Scientist: The target is a bacterial Nif11 domain-containing protein, and the binder is a nanobody.

Target sequence: MSTVQPKSEQLKKAVKWISEKRKENPDINLTKLVDQAGFQFDLSPKDSQFLLRLVRDDDSQNSA

Starting nanobody: QVQLQESGGGLVQAGGSLRLSCAASERSFLINAMGWFRQGPGKEREFAAAIRWSGGSTYYADSVKGRFTISRDNDKNTVYLQMNSLKPDDTAVYYCAAGIWFRNPDDTEEFLFLYWGQGTQVTVSS

The two are predicted to dock like this:
């Protein structure tokens, strides 16, 4: 599907989709999920890298 | 799905105070911040305040700084907005939001708000 949505809307949809997939399967591979979201939501390389960074640098992972 | 439920709106005289609450139905992966926006009559929705779940860092629009205080109760998945010294210009629908705080590679901070409440009316009479 060709998209005319602003890039932030596509990214917002991707984040929500990842959250739901993680909720359905907590053991899911997050890097693979980011790759899948990139294709499904037609994310730019920049937005895909941003999404990968969010998953790897999640603030909860840095809490003691 | 994260659902946000606001409460605490109402009618108050100028100089008065109100406390808004917003409860999130669940914690969601990557969601690490909540905040408040408002939309006055004939105006665009504008940022008012935000807070991070971890660390408790707070952020305020200049128009409310010093008068509004955002706080959180992580055990209840709830954020509060204490509004003091209210003015008629504070009259607005106040929306709770939940989303992602992040730091850009150039070290600037940003919010991406993904979930929104239905809004609660605050009316400040003169």
């Amino acid at each position: 599907m060709s998209t005319v949505q602003p890039k932030s809307e596509q990214l917002k949809k991707a984040v929500k989709w990842i959250s739901e997939k993680r909720k359905e399967n907590p053991d899911i591979n997050l890097t693979k999920l980011v790759d899948q979201a990139g294709f499904q939501f037609d994310l730019s390389p920049k937005d895909s890298q941003f999404l990968l960074r969010l998953v790897r640098d999640d603030d909860s992972q840095n809490s003691a | 799905q994260v659902q946000l439920q606001e409460s605490g709106g109402g009618l108050v005289q100028a100089g008065g105070s109100l406390r808004l609450s917003c409860a999130a139905s669940e914690r969601s992966f990557l969601i690490n911040a909540m905040g408040w926006f408002r939309q006055g009559p004939g105006k665009e929705r504008e940022f008012a305040a935000a807070i991070r779940w971890s660390g408790g860092s707070t952020y305020y629009a200049d128009s409310v700084k010093g008068r509004f205080t955002i706080s959180r109760d992580n055990d209840k998945n709830t954020v509060y907005l204490q509004m003091n010294s209210l003015k008629p210009d504070d009259t607005a629908v106040y929306y709770c939001a939940a989303g992602i705080w992040f730091r850009n590679p150039d070290d600037t901070e940003e919010f991406l708000f993904l979930y929104w409440g239905q809004g609660t009316q605050v009316t400040v009479s003169s």

Where do they meet?

Colleague: On a mostly helical surface mixing lysines with hydrophobic residues, contacted by the nanobody's CDR1 and CDR3 loops. All structures and outcomes here are computed predictions, not measurements. Numbering runs sequentially along each chain. Every swap is in the nanobody, and each mutant is compared with the template, the best design so far.

Scientist: In CDR3, Asn104 grazes target Arg53, and Phe113 has no stable contact. Are Asn104 to Glu and Phe113 to Trp likely to make the binder stickier?

Colleague: Yes, likely stickier, so this becomes the template. The nanobody shifts, Glu104 forms a salt bridge with target Lys7, and Trp113 brushes target Lys12. Charge pairing may help, though neither swap is isolated.

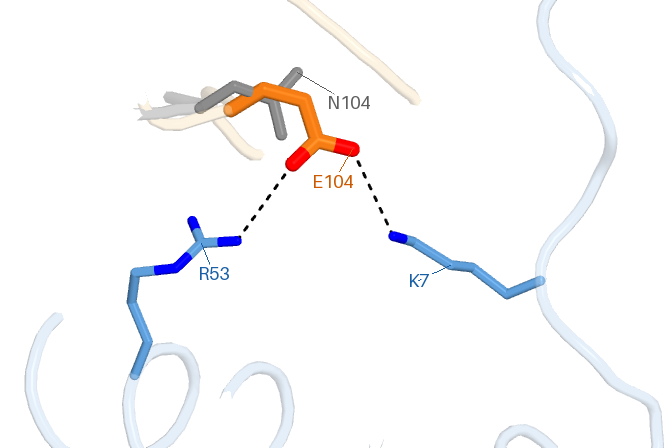
Asn104 to Glu near target Lys7 and Arg53, with the old side chain gray, the new orange and target residues blue. The close-ups each come from a single predicted structure, whose polar contacts are dashed; the text counts only contacts that most of the models share.

Scientist: Glu110 skims target Ser2 and Val4. Leu114 rests against target Lys12 and Val15, its backbone hydrogen-bonding to Lys16. What's the verdict on Glu110 to Ser with Leu114 to Pro?

Colleague: Unfavourable, with weaker predicted binding. Ser110 loses contact, while Pro114 keeps the hydrogen bond but packs against target Lys16 instead of Lys12. Leucine's reach or glutamate's charge may be missed.

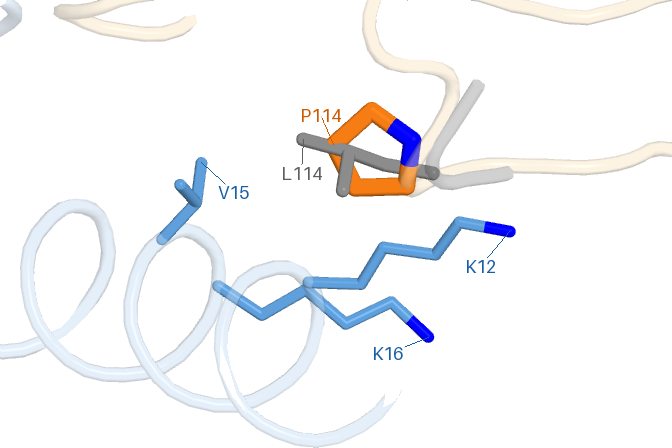
Leu114 to Pro beside target Lys12, Val15 and Lys16.

Scientist: CDR1's Leu30 contacts target Leu54 and Asp58; Pro105 has no lasting partner. How do Leu30 to Ser and Pro105 to Asp look?

Colleague: Poor; modelled binding deteriorates. The nanobody moves, Ser30 only grazes target Val15 and Ser19, and Asp105 finds no partner. Lost hydrophobic packing is a plausible cause.

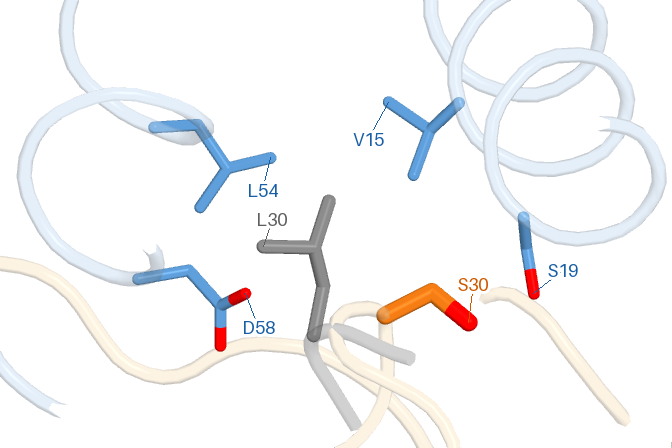
Leu30 to Ser with target Val15, Ser19, Leu54 and Asp58.

Scientist: Ser28 brushes target Ser19, and Leu114 covers target Lys12 and Val15. Are Ser28 to His and Leu114 to Asn likely to add stickiness?

Colleague: No, likely far less sticky, with no reliable placement. Polar asparagine may suit that patch badly, but histidine could contribute.

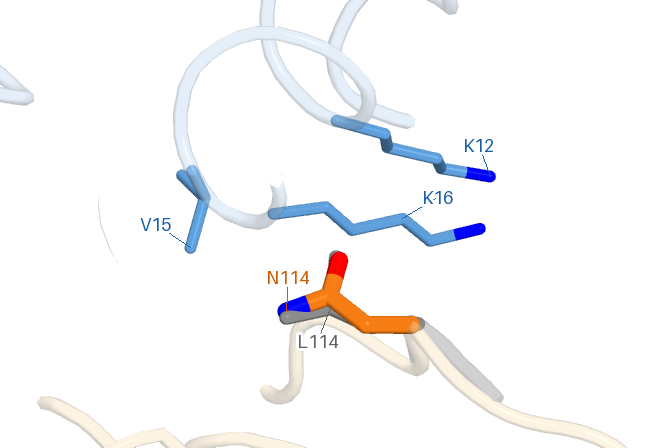
Leu114 to Asn, overlaid on the earlier pose, with target Lys12, Val15 and Lys16.

Scientist: Phe102 touches target Lys7 and Phe50; Leu112 touches target Lys7 and Lys12. What's the verdict on Phe102 to Tyr with Leu112 to Glu?

Colleague: Favourable: predicted binding improves, and both carry forward. Tyr102 keeps the same partners. Glu112 hydrogen-bonds to target Lys7's backbone and forms a salt bridge with Lys12. An acid plausibly suits these lysines, though tyrosine may share the credit.

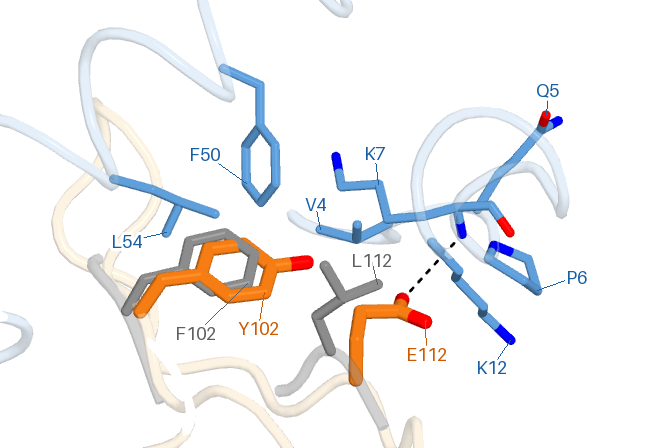
Leu112 to Glu and Phe102 to Tyr near target Lys7, Lys12 and Phe50.

Scientist: Glu112 holds those lysines, and Ser28's backbone bonds to target Ser63. How do Ser28 to Pro and Glu112 to Met look?

Colleague: Unremarkable, with predicted binding about unchanged, so the template stays. Pro28 skims target Ser19, while Met112 lies against target Lys7, Leu11, Lys12 and Phe50. New packing may offset the lost polar bonds.

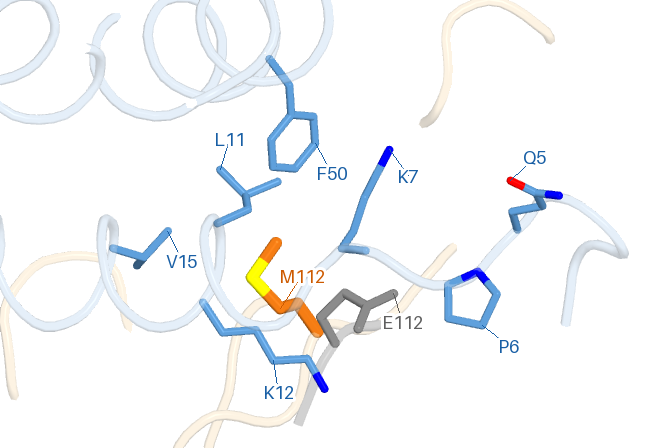
Glu112 to Met among target Lys7, Leu11, Lys12 and Phe50.

Scientist: Ile100 sits against target Phe50 and Leu54; Glu104 pairs with target Lys7 and Arg53. Are Ile100 to Asn and Glu104 to Asn likely to make it stickier?

Colleague: No, likely much less sticky, and its position becomes uncertain. The starting design docks with Asn104, so I suspect the polar side chain at 100, facing hydrophobic partners.

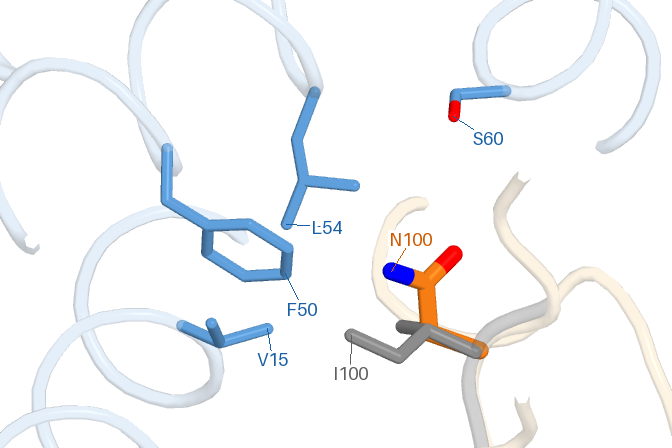
Ile100 to Asn, overlaid on the earlier pose, with target Phe50 and Leu54.

Scientist: CDR2's Arg52 forms a salt bridge with target Asp59, and Tyr102 meets target Lys7 and Phe50. What's the verdict on Arg52 to Asn with Tyr102 to Leu?

Colleague: Unfavourable, with far weaker predicted binding and no dependable docking. Losing the charge, the ring or both could explain it.

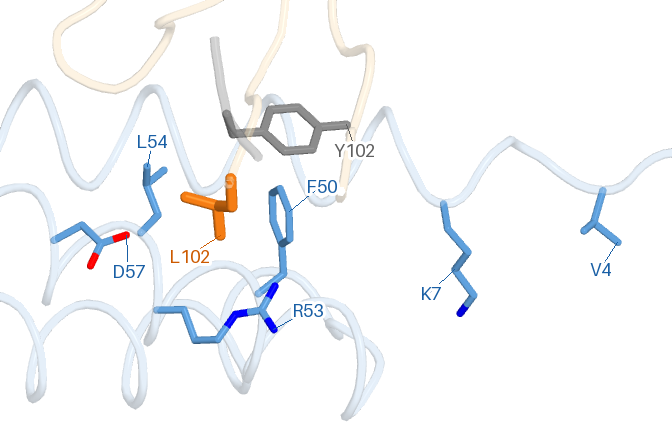
Tyr102 to Leu near target Lys7, Phe50 and Leu54.

Scientist: Ile100 contacts target Phe50 and Leu54, while Leu114 spans target Lys12, Val15 and Lys16. How do Ile100 to Phe and Leu114 to Phe look?

Colleague: Poor; expected binding deteriorates sharply, leaving no trustworthy arrangement. Either ring may be too bulky.

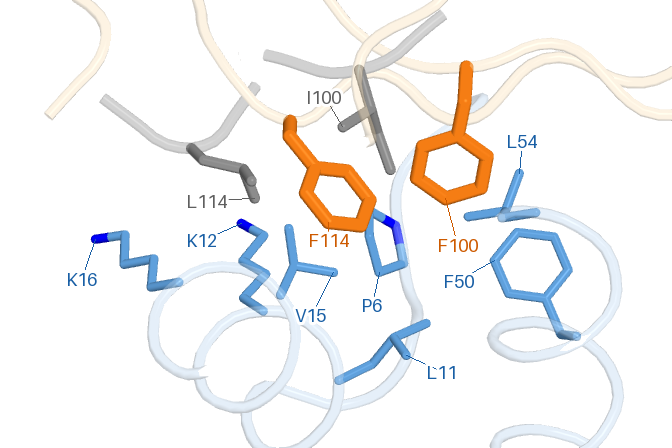
Leu114 to Phe and Ile100 to Phe near target Val15, Phe50 and Leu54.

Scientist: Phe29 nestles among target Ile18, Ser19, Arg22, Leu30, Val55 and Gln61. The nanobody's Leu30 touches target Val15, Ile18, Leu54 and Val55. Are Phe29 to Trp and Leu30 to Thr likely to increase stickiness?

Colleague: No, likely far less sticky, without a convincing placement. Tryptophan may crowd the pocket, and threonine offers less hydrophobic surface.

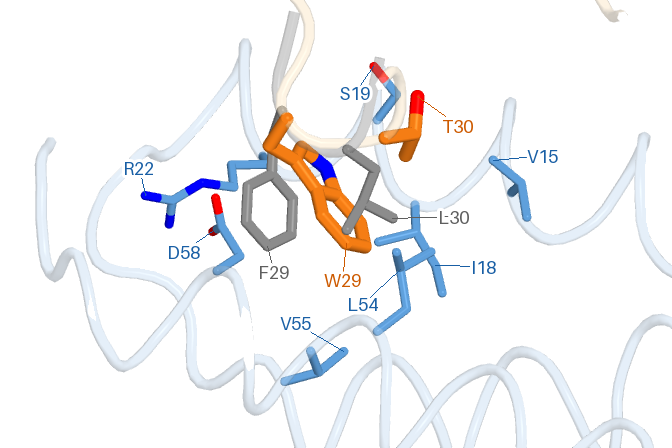
Phe29 to Trp and Leu30 to Thr near target Ile18, Arg22 and Val55.

Scientist: Pro105 grazes target Arg53, and Glu110 leans on target Val4. What's the verdict on Pro105 to Ser with Glu110 to Pro?

Colleague: Unfavourable, with much weaker modelled binding and unclear docking. These sparse contacts explain little; relocating a proline may distort CDR3.

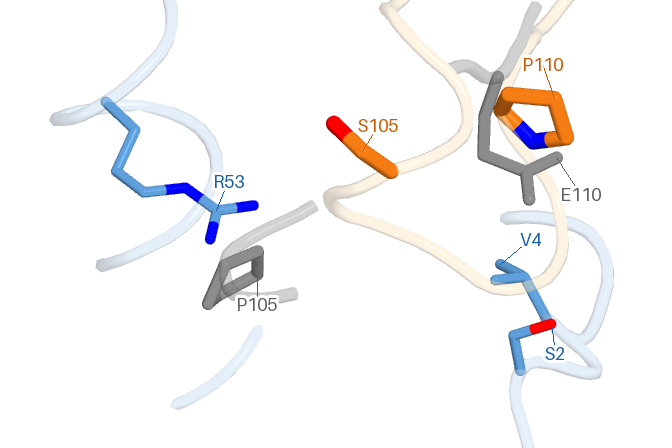
Glu110 to Pro and Pro105 to Ser, overlaid on the earlier pose, with target Ser2, Val4 and Arg53.

Scientist: Phe29 fills its pocket, and Tyr102 touches target Lys7 and Phe50. How do Phe29 to Tyr and Tyr102 to His look?

Colleague: Poor; predicted binding falls steeply. Tyr29 loses target Val55 and Gln61, His102 loses target Lys7, and Glu112's hydrogen bond to that lysine disappears. The more polar rings may fit less well.

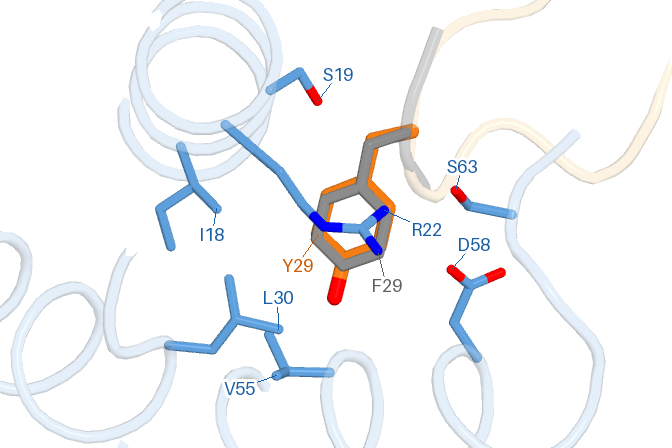
Phe29 to Tyr among target Ile18, Arg22, Leu30 and Val55.

Scientist: The nanobody's Leu30 covers its hydrophobic patch; Asp106 skims target Met1 and Ser2. Are Leu30 to Ala and Asp106 to Glu likely to make it stickier?

Colleague: No, likely far less sticky. Ala30 retains only target Leu54, and Glu106 has no stable partner. The nanobody shifts, and Phe29 loses target Arg22 and its backbone bond to Ser19. Alanine may be too small to seat CDR1.

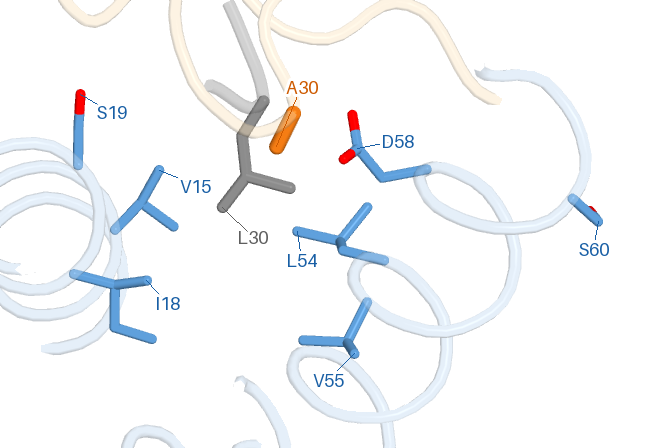
Leu30 to Ala near target Val15, Ile18, Leu54 and Val55.

Scientist: Phe29 occupies its pocket, while CDR2's Ser54 brushes target Asp59 and Asn62. What's the verdict on Phe29 to Ile with Ser54 to Arg?

Colleague: Unfavourable, with far weaker expected binding. Arg54 gains hydrogen bonds to the target's backbone at Gln61 and Ser63, but Ile29 loses target Ile18 and Val55. Bonds to the tail apparently cannot replace the ring's packing.

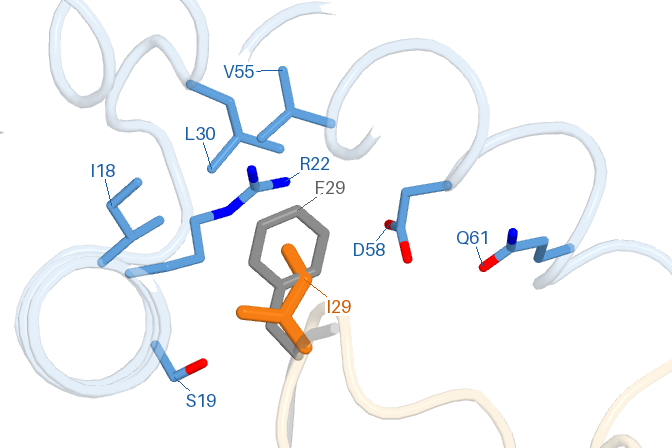
Phe29 to Ile among target Ile18, Arg22, Val55 and Asp58.

Scientist: Ile100 meets target Phe50 and Leu54, and Glu112 holds target Lys7 and Lys12. How do Ile100 to Val and Glu112 to Met look?

Colleague: Promising: predicted binding improves, making this the template. The nanobody resettles, with Val100 keeping target Leu54 and Tyr102 reaching it too. Met112 contacts target Leu11, Lys12, Val15 and Phe50. Since methionine brings no gain alongside Pro28, the smaller valine may matter, alone or in combination.

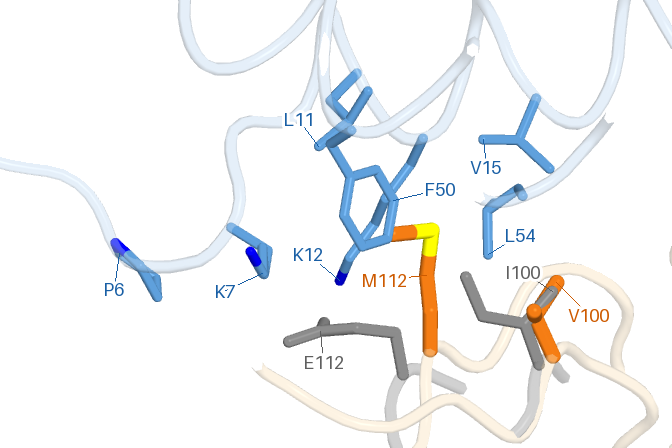
Glu112 to Met and Ile100 to Val near target Leu11, Val15, Phe50 and Leu54.

Scientist: Ser28 now hydrogen-bonds to target Ser19, and Thr108 lacks a steady partner. Are Ser28 to Pro and Thr108 to Ser likely to add stickiness?

Colleague: No, likely about unchanged, so neither is kept. Pro28 merely grazes target Ser19, and Ser108 stays free. Glu104 gains a salt bridge to target Arg53, perhaps compensating.

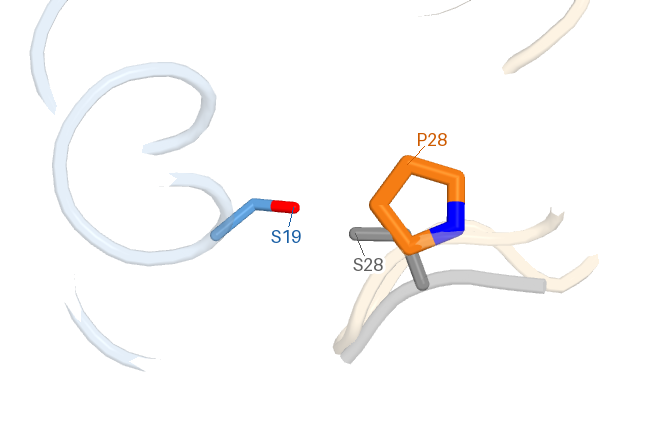
Ser28 to Pro beside target Ser19.

Scientist: Neither Thr108 nor Glu109 consistently touches the target. What's the verdict on Thr108 to Ser with Glu109 to Pro?

Colleague: Neutral. Predicted binding is essentially unchanged, and the template stands. Neither replacement engages the target, which probably explains the tolerance.

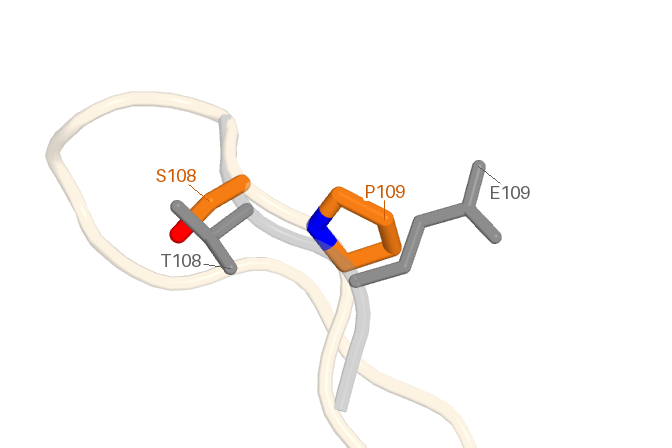
Thr108 to Ser and Glu109 to Pro, with no target residue close enough to draw.

Scientist: Which design comes out best?

Colleague: The mutant carrying Val100, Tyr102, Glu104, Met112 and Trp113. It is predicted to bind far better than the start, with moderate confidence in its interface.

Final sequence: QVQLQESGGGLVQAGGSLRLSCAASERSFLINAMGWFRQGPGKEREFAAAIRWSGGSTYYADSVKGRFTISRDNDKNTVYLQMNSLKPDDTAVYYCAAGVWYREPDDTEEFMWLYWGQGTQVTVSS

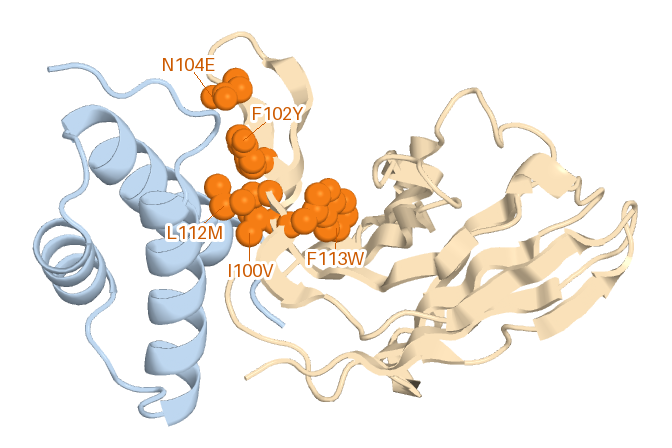
The final complex, target pale blue and binder pale orange, with side chains changed from the start as orange spheres.

Scientist: What does this target want from a binder?

Colleague: The predictions favour closely fitted hydrophobic side chains. In CDR1, that means Phe29 among target Ile18, Arg22 and Val55, and Leu30 against target Leu54 and Val55. In CDR3, they favour compact Val100 on target Leu54, aromatic Tyr102 by target Phe50, flexible Met112 reaching target Leu11, and Leu114 over target Val15. Around these, acidic Glu26 and Glu104 pair with target Lys23 and Lys7 respectively.

Because the swaps come in pairs, individual preferences remain inferences. Nanobody positions 28, 108 and 109 appear to tolerate some change. The predictions discourage replacing Phe29 or Leu114, shrinking Leu30, putting polar or bulky residues at 100, using leucine or histidine at 102, and moving the proline from 105 to 110.